Reading an antibody interface, edit by edit

The starting design is an antibody Fv modelled against a replication-relaxation family protein from Mycobacterium avium. Both the structures and the changes in binding described here are computed, and none is measured.

Target: MTTPNTGGSDRLHVVLLRLLADHHNALTTAQLRDLATEDLDRVGGVPLVNEVVYRALRTLLRRGTVRRHRSGGRHVQWSLTPSGRAAVHTESRAQ

Starting design: VH: EVQLVESGGGLVQPGGSLRLSCAASGFDFNIYIIDWVRQAPGKGLEWVADVRNSDNKLIYNQRFKGRFTLSVDRSKNTLYLQMNSLRAEDTAVYYCARAHFTRKEILYWGQGTLVTVSS VL: DIQMTQSPSSLSASVGDRVTITCKASQDISDSLAWYQQKPGKAPKLLIYSGSNLKTGVPSRFSGSGSGTDFTLTISSLQPEDFATYYCQQVRSKPHTFGQGTKVEIK

The predicted pose of the binder on its target:
């Protein structure tokens, strides 16, 4: 019960950063939900829900690794910051 | 349910052209990678081309030397493979497939459509 | 282009046998390798991704190992439904080349 003190990214956080890095364009919360559900190979077939993904993205926003866009009056879109891009690179090498 | 349905195969003479269609459903067509893979009768699999739909990045196997061209109709969630200057060795079942976005292995395959290039 | 060489090209085995299929890449592909099973008249089906990860729903008798250039698919106890052709594919760099295939026949 130590999510705040895990010392590293939640697995969902890592996956979201990687998806944004690989996609090259901003993605909506719903698009990230669908991509992450597949990436995490959710056991039992229980997909991620938007609110869970949105909360994870808000945490990444607070950390300065993603930015949020509302251009065009459409759904909120997310993209990496330079800090987020660096974080993805470090995670890949540490594997 | 993710579905990929190929169509447009048939008999064509050498030097001819054919356009294959891949109709996609059950997922957000605009954010995934869609591949074409072919298999000559009794032979192995060969990667042909893919599109990253999020930014229309098209990558081709250079083996086909510009004879094959991809295009996308987003209003119909359909990927096309235009095949020109067809040769007998292009005879194959052509599969449309959806890859894992990050890792690139193929997760979903269509049923395939047969192209026969023969006099 | 990265060439993928599978061996053997075919084999015959009895139900219950341990079957091993190898795949060699012409250059380092890290763990960017997938294994597929294809039955006659059907599209291929993913078995293993990233060299050793079993796709959900695939029986545990299938396993993959290796990294770099040398990879192995193992069927620990061959079943009648495992009669098929098996392909490796590198997904490190495009074109995402396949091995030539290994046909597994029941003795």
């Amino acid at each position: 019960m130590t999510t705040p003190n895990t010392g590293g990214s939640d697995r969902l956080h890592v996956v979201l950063l990687r998806l944004l890095a690989d996609h090259h364009n901003a993605l909506t919360t719903a698009q990230l939900r669908d991509l992450a559900t597949e990436d995490l190979d959710r056991v039992g077939g229980v997909p991620l829900v938007n609110e869970v993904v949105y909360r994870a993205l808000r945490t990444l926003l607070r950390r300065g690794t993603v930015r949020r866009h509302r251009s065009g009056g459409r759904h909120v879109q997310w993209s990496l910051t330079p800090s987020g891009r660096a974080a993805v690179h470090t995670e890949s090498r540490a594997q | 349910e993710v579905q990929l349905v190929e169509s447009g195969g048939g008999l064509v003479q050498p030097g001819g052209s054919l356009r294959l269609s891949c109709a996609a459903s059950g997922f957000d067509f605009n954010i995934y990678i869609i591949d074409w893979v072919r298999q000559a009768p009794g032979k192995g699999l060969e990667w042909v081309a893919d599109v990253r739909n999020s930014d229309n990045k098209l990558i081709y196997n250079q083996r086909f030397k510009g004879r094959f061209t991809l295009s996308v109709d987003r209003s119909k969630n359909t990927l096309y493979l235009q095949m020109n200057s067809l040769r007998a060795e292009d005879t194959a079942v052509y599969y449309c497939a959806r890859a894992h976005f990050t890792r690139k292995e193929i997760l979903y395959w269509g049923q395939g459509t047969l192209v026969t290039v023969s006099s | 282009d990265i060439q993928m060489t599978q061996s053997p090209s075919s084999l015959s085995a009895s139900v219950g046998d341990r079957v091993t299929i190898t795949c060699k890449a012409s250059q380092d592909i890290s763990d960017s390798l997938a294994w597929y099973q294809q039955k006659p008249g059907k599209a291929p089906k993913l078995l293993i991704y990233s060299g050793s990860n079993l796709k959900t729903g695939v029986p545990s008798r299938f396993s993959g190992s290796g990294s770099g250039t040398d990879f192995t698919l193992t069927i620990s106890s061959l079943q009648p439904e495992d009669f098929a052709t098996y392909y490796c594919q590198q997904v490190r760099s495009k074109p995402h080349t396949f091995g030539q295939g290994t046909k597994v026949e029941i003795k």

The prefixes H: and L: mark the antibody's heavy and light chains, each numbered sequentially; unprefixed residues belong to the target.

The heavy chain makes most contacts. In CDR-H1, H:Ile31 lies against His23, Gln31 and Leu35, while H:Tyr32 touches Leu35. CDR-H2 hydrogen-bonds to the loop residues His24 and Asn25. In CDR-H3, H:Arg98 forms a salt bridge with Glu38, and H:Phe101 rests against Asp22 and His23. From CDR-L2, L:Thr56 hydrogen-bonds to Asp41. Each mutant is built on, and compared with, the best design so far, called the template.

What do H:Asp28→Ser, H:Phe101→Tyr and L:Thr56→Tyr do together? Result: Predicted affinity decreases, and the template stays. H:Tyr101 adds a hydrogen bond to the Asp22 backbone, L:Tyr56 reaches Gly44 and Gly45 while bonding to Asp41 through its backbone, and position H:28 still only grazes Gln31. These contacts do not explain the loss.

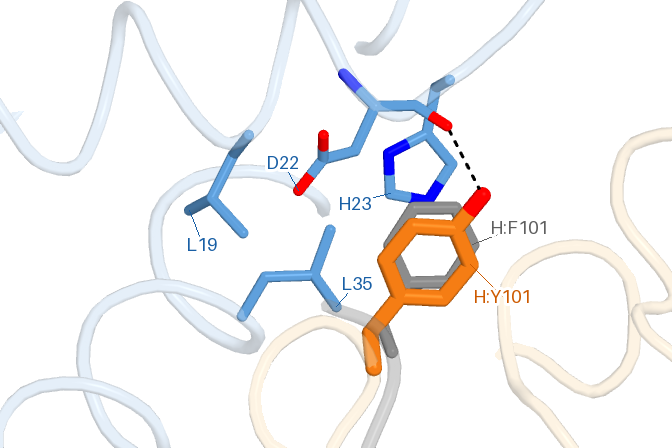
H:Phe101→Tyr near Asp22, His23 and Leu35, with the old side chain gray, the new one orange and target residues blue. Each close-up shows one of several predicted models, with close polar atoms joined by dashes; a bond that most other predictions lack is treated as absent in the text.

How about H:Arg52→His, H:Ser54→Asp and L:Lys55→Pro? Result: Predicted affinity is about the same, so the edits are dropped. H:Asp54 gains a hydrogen bond to the His24 backbone, but H:His52 loses the arginine's bond to His24. L:Pro55 stays marginal, and neighboring L:Thr56 releases Asp41. Gains and losses may cancel.

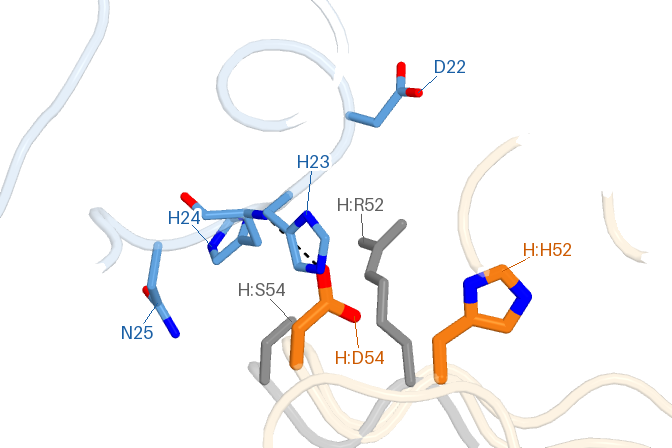
H:Ser54→Asp and H:Arg52→His beside Asp22, His23, His24 and Asn25.

What follows from H:Arg98→Tyr? Result: A large predicted loss leaves the template unchanged. The mutant cannot be placed reliably on the target. Neutral tyrosine cannot replace the salt bridge to Glu38, which suggests that this charge pair anchors CDR-H3.

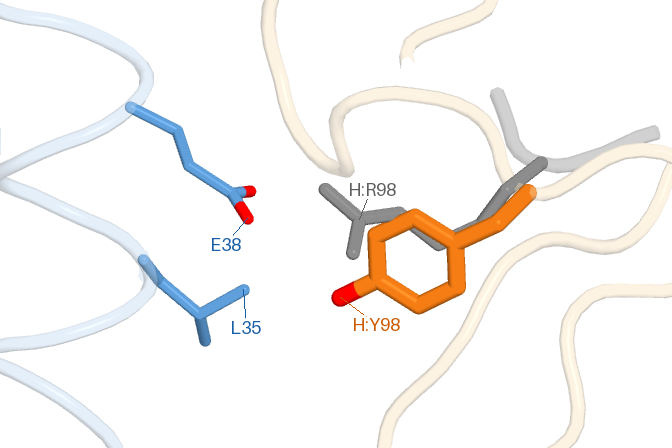
H:Arg98→Tyr with Leu35 and Glu38.

What happens with H:Tyr32→Trp? Result: Predicted affinity increases, and this mutant becomes the template. Tyrosine touched only Leu35, whereas tryptophan spans Asp34, Leu35 and Glu38. The broader ring probably covers this helix face better, enough to outweigh the lost bond from L:Thr56 to Asp41.

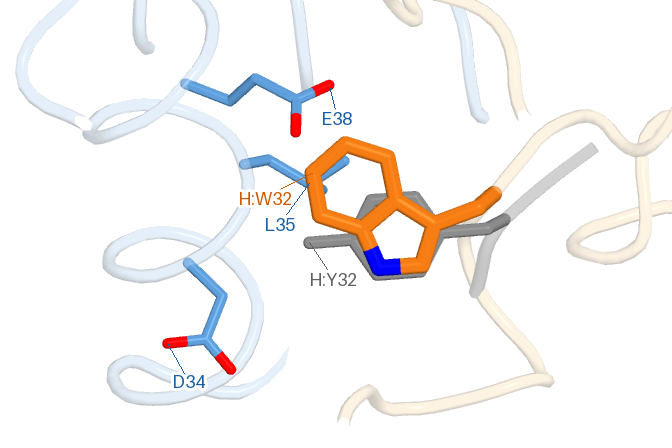
H:Tyr32→Trp with Asp34, Leu35 and Glu38.

How does the design respond to H:Trp32→Tyr, H:Phe101→Met and H:Arg103→Leu? Result: Predicted affinity decreases sharply, and all three are discarded. No dependable binding arrangement emerges. The edits shrink one ring over Leu35, remove another and eliminate the salt bridge that H:Arg103 makes with Asp41 in the template. Their separate costs are unknown.

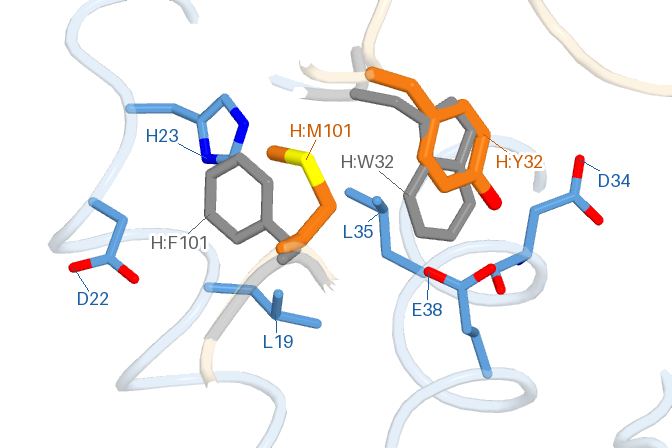
H:Phe101→Met and H:Trp32→Tyr near His23, Asp34, Leu35 and Glu38.

What about H:Arg52→Tyr, H:Ala99→Val and H:Tyr108→Val? Result: The predicted loss is large, so the template stands. How this mutant sits is uncertain. The original residues only skim the target, H:Arg52 at Asp22 and His24 and the others near Glu38, so direct contacts explain little. The edits might disturb the antibody's loop shapes.

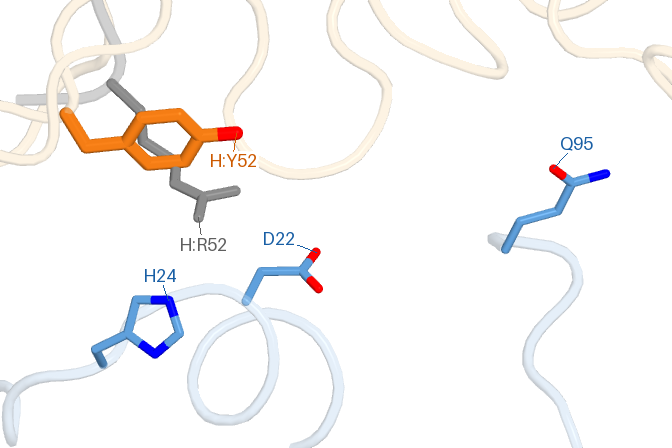
H:Arg52→Tyr near Asp22 and His24.

What does H:Ser54→Asp do alone? Result: It brings a large predicted loss and is not kept. Aspartate retains serine's contacts with His23 and Asn25 and adds a bond to the His24 backbone. Other polar contacts appear, while H:Phe101 leaves Leu35. The contacts do not readily account for so large a drop.

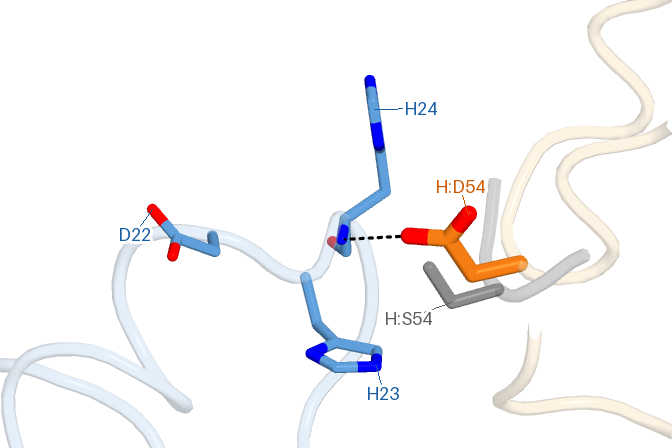
H:Ser54→Asp with Asp22, His23 and His24.

Where does H:His100→Asn lead? Result: To a predicted gain and a new template. Histidine pressed against Glu38 and Asp39, which asparagine merely brushes. Meanwhile H:Arg103 gains a salt bridge and a backbone bond with Asp39, and H:Leu107 reaches Val43. The smaller residue may give its neighbors room to engage.

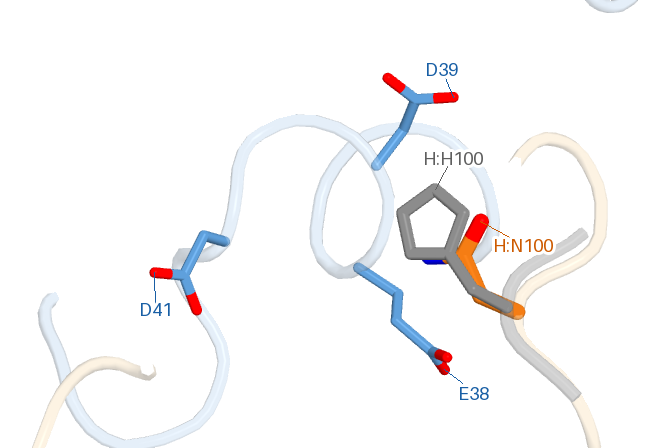
H:His100→Asn near Glu38, Asp39 and Asp41.

What is the effect of H:Asp55→Asn? Result: Predicted affinity holds level, and the template is retained. Neither side chain contacts the target consistently, which may be why removing the charge matters little here, although H:Arg52 gains a bond to the Asp22 backbone.

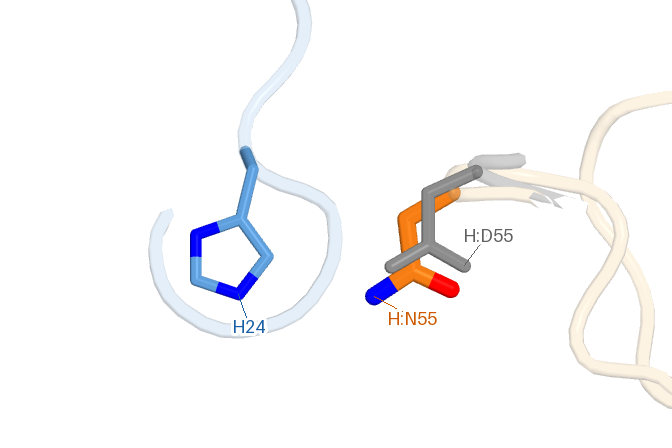
H:Asp55→Asn near His24.

How do H:Trp32→Tyr, H:Asn56→Asp and H:Phe101→Tyr fare? Result: Predicted affinity decreases, and none is adopted. H:Tyr32 keeps Leu35 but gives up Asp34 and Glu38. H:Tyr101 again bonds to the Asp22 backbone, position H:56 stays off the target, and contacts with Val43 disappear. Losing tryptophan plausibly contributes, given its earlier effect alone.

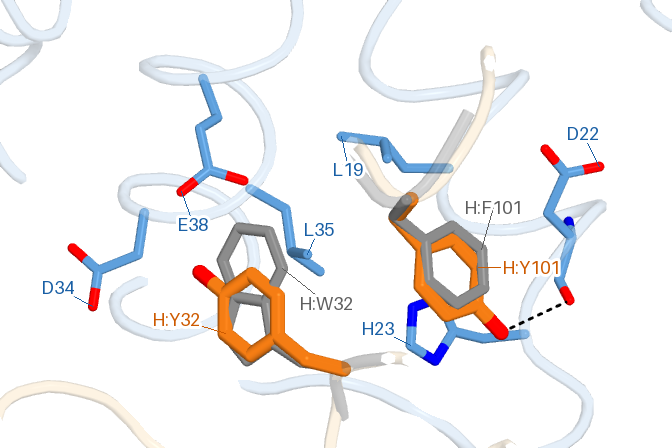
H:Phe101→Tyr and H:Trp32→Tyr near Asp22, His23, Asp34, Leu35 and Glu38.

What comes of H:Ile34→Phe, H:Ser54→Asp and H:Asp55→Asn? Result: Predicted affinity increases, and all three enter the template. Serine bonded only to Asn25, through its backbone; H:Asp54 also lies against His23 and His24 and bonds to the His24 backbone. H:Asn55 now touches His24, while H:Phe34, like the isoleucine, makes no lasting target contact.

The aspartate's effect evidently depends on context. Perhaps it is better tolerated once the adjacent negative charge is gone, but H:Phe34 and H:Asn100 also distinguish this design from the one where it was tried alone.

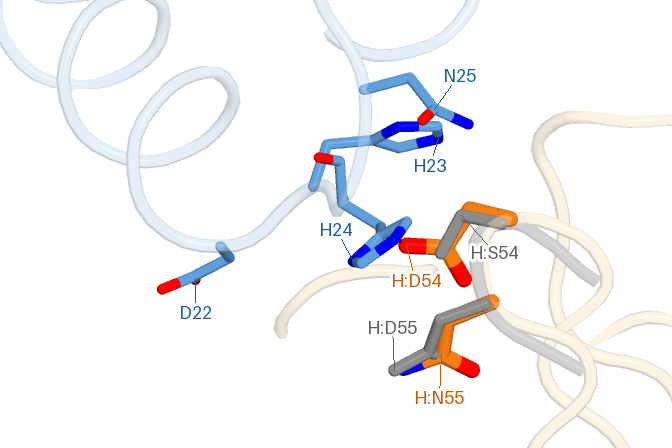
H:Ser54→Asp and H:Asp55→Asn beside Asp22, His23, His24 and Asn25.

What do H:Asn100→Asp, H:Leu107→Pro and L:Lys55→Arg produce? Result: A steep predicted loss rules the set out. The mutant's placement is unreliable. In the template, H:Leu107 touches Glu38 and Val43, while L:Lys55 pairs with Asp41 and bonds to the Val43 backbone. Proline could distort CDR-H3, and Glu38 and Asp39 could repel the new aspartate, but neither edit is tested separately.

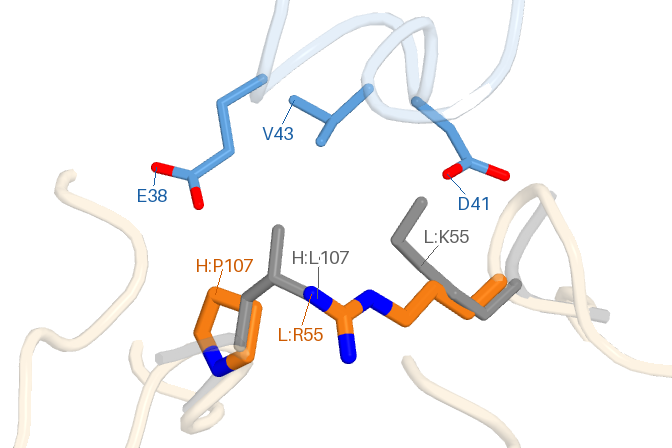
L:Lys55→Arg and H:Leu107→Pro, overlaid on the template's pose, near Glu38, Asp41 and Val43.

How does H:Ile31→Glu change things? Result: Predicted affinity decreases, so isoleucine stays. Glutamate adds hydrogen bonds to His23 and Asn25 and touches Leu27, but abandons Gln31 and Leu35. The new bonds apparently fail to repay the lost nonpolar contact and the cost of partly burying a charge.

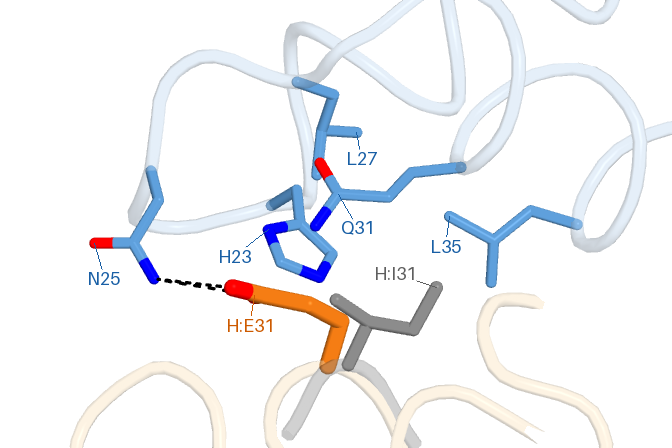
H:Ile31→Glu among His23, Asn25, Leu27, Gln31 and Leu35.

What happens with H:Asn100→His? Result: The predicted loss is large, and asparagine remains. Histidine again lies against Glu38 and Asp39, and H:Arg103 loses its salt bridge to Asp39. This mirrors the forward edit, supporting the idea that the ring obstructs a more useful interaction.

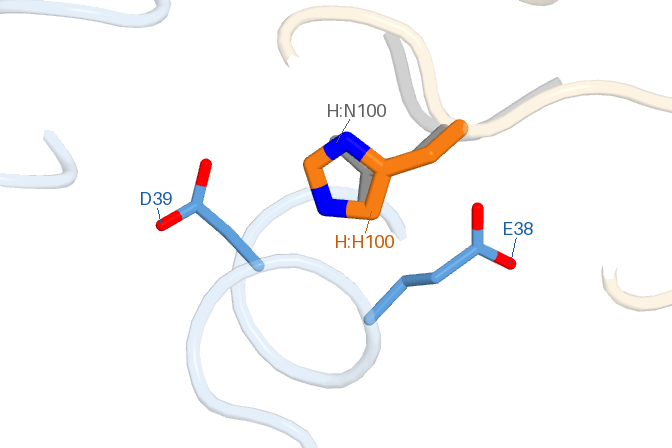
H:Asn100→His with Glu38 and Asp39.

And H:Trp32→Gln? Result: Predicted affinity decreases, leaving tryptophan in place. Glutamine loses Asp34 and only grazes Leu35 and Glu38. H:Phe101 also slips off Leu35, and contacts with Val43 vanish. Like tyrosine, glutamine seems to offer too little surface for this spot.

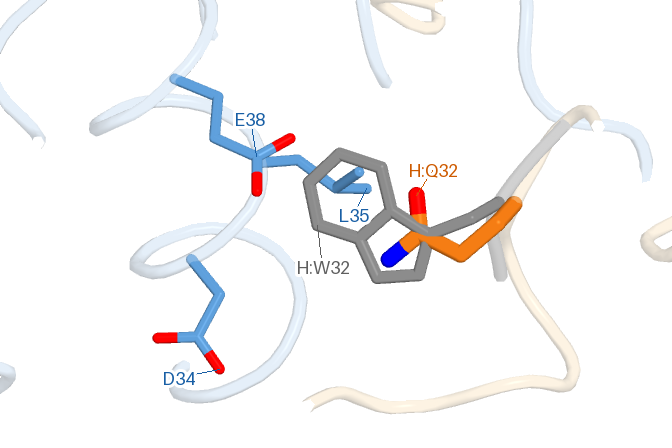
H:Trp32→Gln with Asp34, Leu35 and Glu38.

What do H:Ile31→Val, H:Asp54→Tyr and L:Lys55→Gln do? Result: They give a large predicted loss and are set aside. H:Val31 keeps isoleucine's neighbors but loses the backbone bond to His23. H:Tyr54 gives up His24, and L:Gln55 loses both Asp41 and Val43. Contacts thin at both target loops, so the cost may be shared.

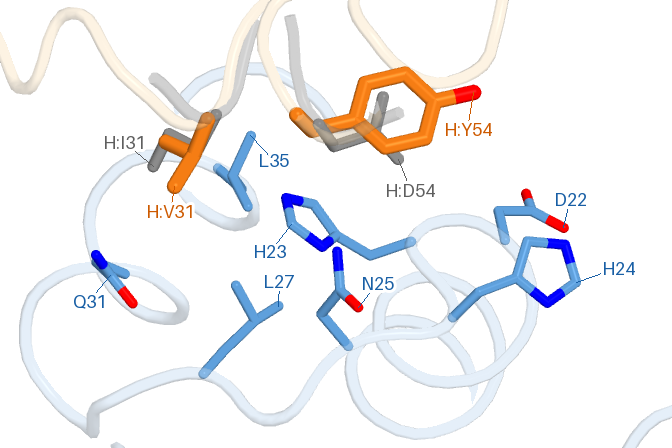
H:Ile31→Val and H:Asp54→Tyr near His23, His24, Asn25, Gln31 and Leu35.

The best design overall carries H:Tyr32→Trp, H:Ile34→Phe, H:Ser54→Asp, H:Asp55→Asn and H:His100→Asn. Its predicted affinity is far above the starting design's, and its interface is modelled with confidence.

Final design: VH: EVQLVESGGGLVQPGGSLRLSCAASGFDFNIWIFDWVRQAPGKGLEWVADVRNDNNKLIYNQRFKGRFTLSVDRSKNTLYLQMNSLRAEDTAVYYCARANFTRKEILYWGQGTLVTVSS VL: DIQMTQSPSSLSASVGDRVTITCKASQDISDSLAWYQQKPGKAPKLLIYSGSNLKTGVPSRFSGSGSGTDFTLTISSLQPEDFATYYCQQVRSKPHTFGQGTKVEIK

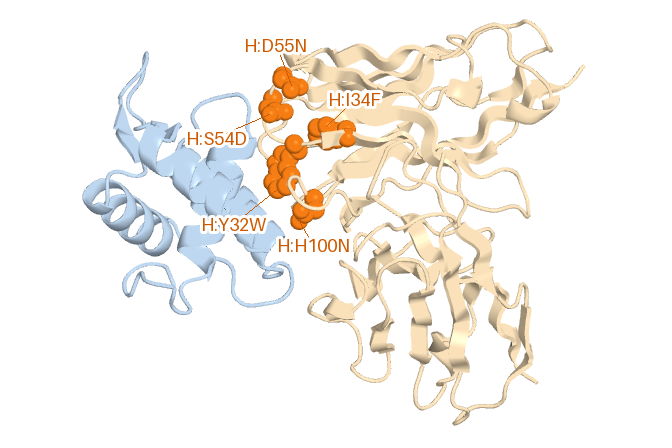
The whole final complex, with the target pale blue, the binder pale orange and side chains that differ from the start as orange spheres.

The predictions favor nonpolar cover over the target's Leu35, with a broad tryptophan at H:32 and isoleucine at H:31, flanked by H:Phe101. They also favor positive partners for the acidic patch: H:Arg98 for Glu38, H:Arg103 for Asp39 and L:Lys55 for Asp41, though only H:Arg98 is tested alone. A small, neutral asparagine at H:100 appears to leave room for this pairing. At the His23 to Asn25 loop, polar H:Asp54 and H:Asn55 are favored as a set with H:Phe34.

The same predictions argue against smaller side chains at H:32, glutamate at H:31, histidine at H:100, losing the charge at H:98, and introducing H:Asp54 by itself. On this target, an added hydrogen bond is no assurance of a predicted gain, especially when it displaces contact with Leu35.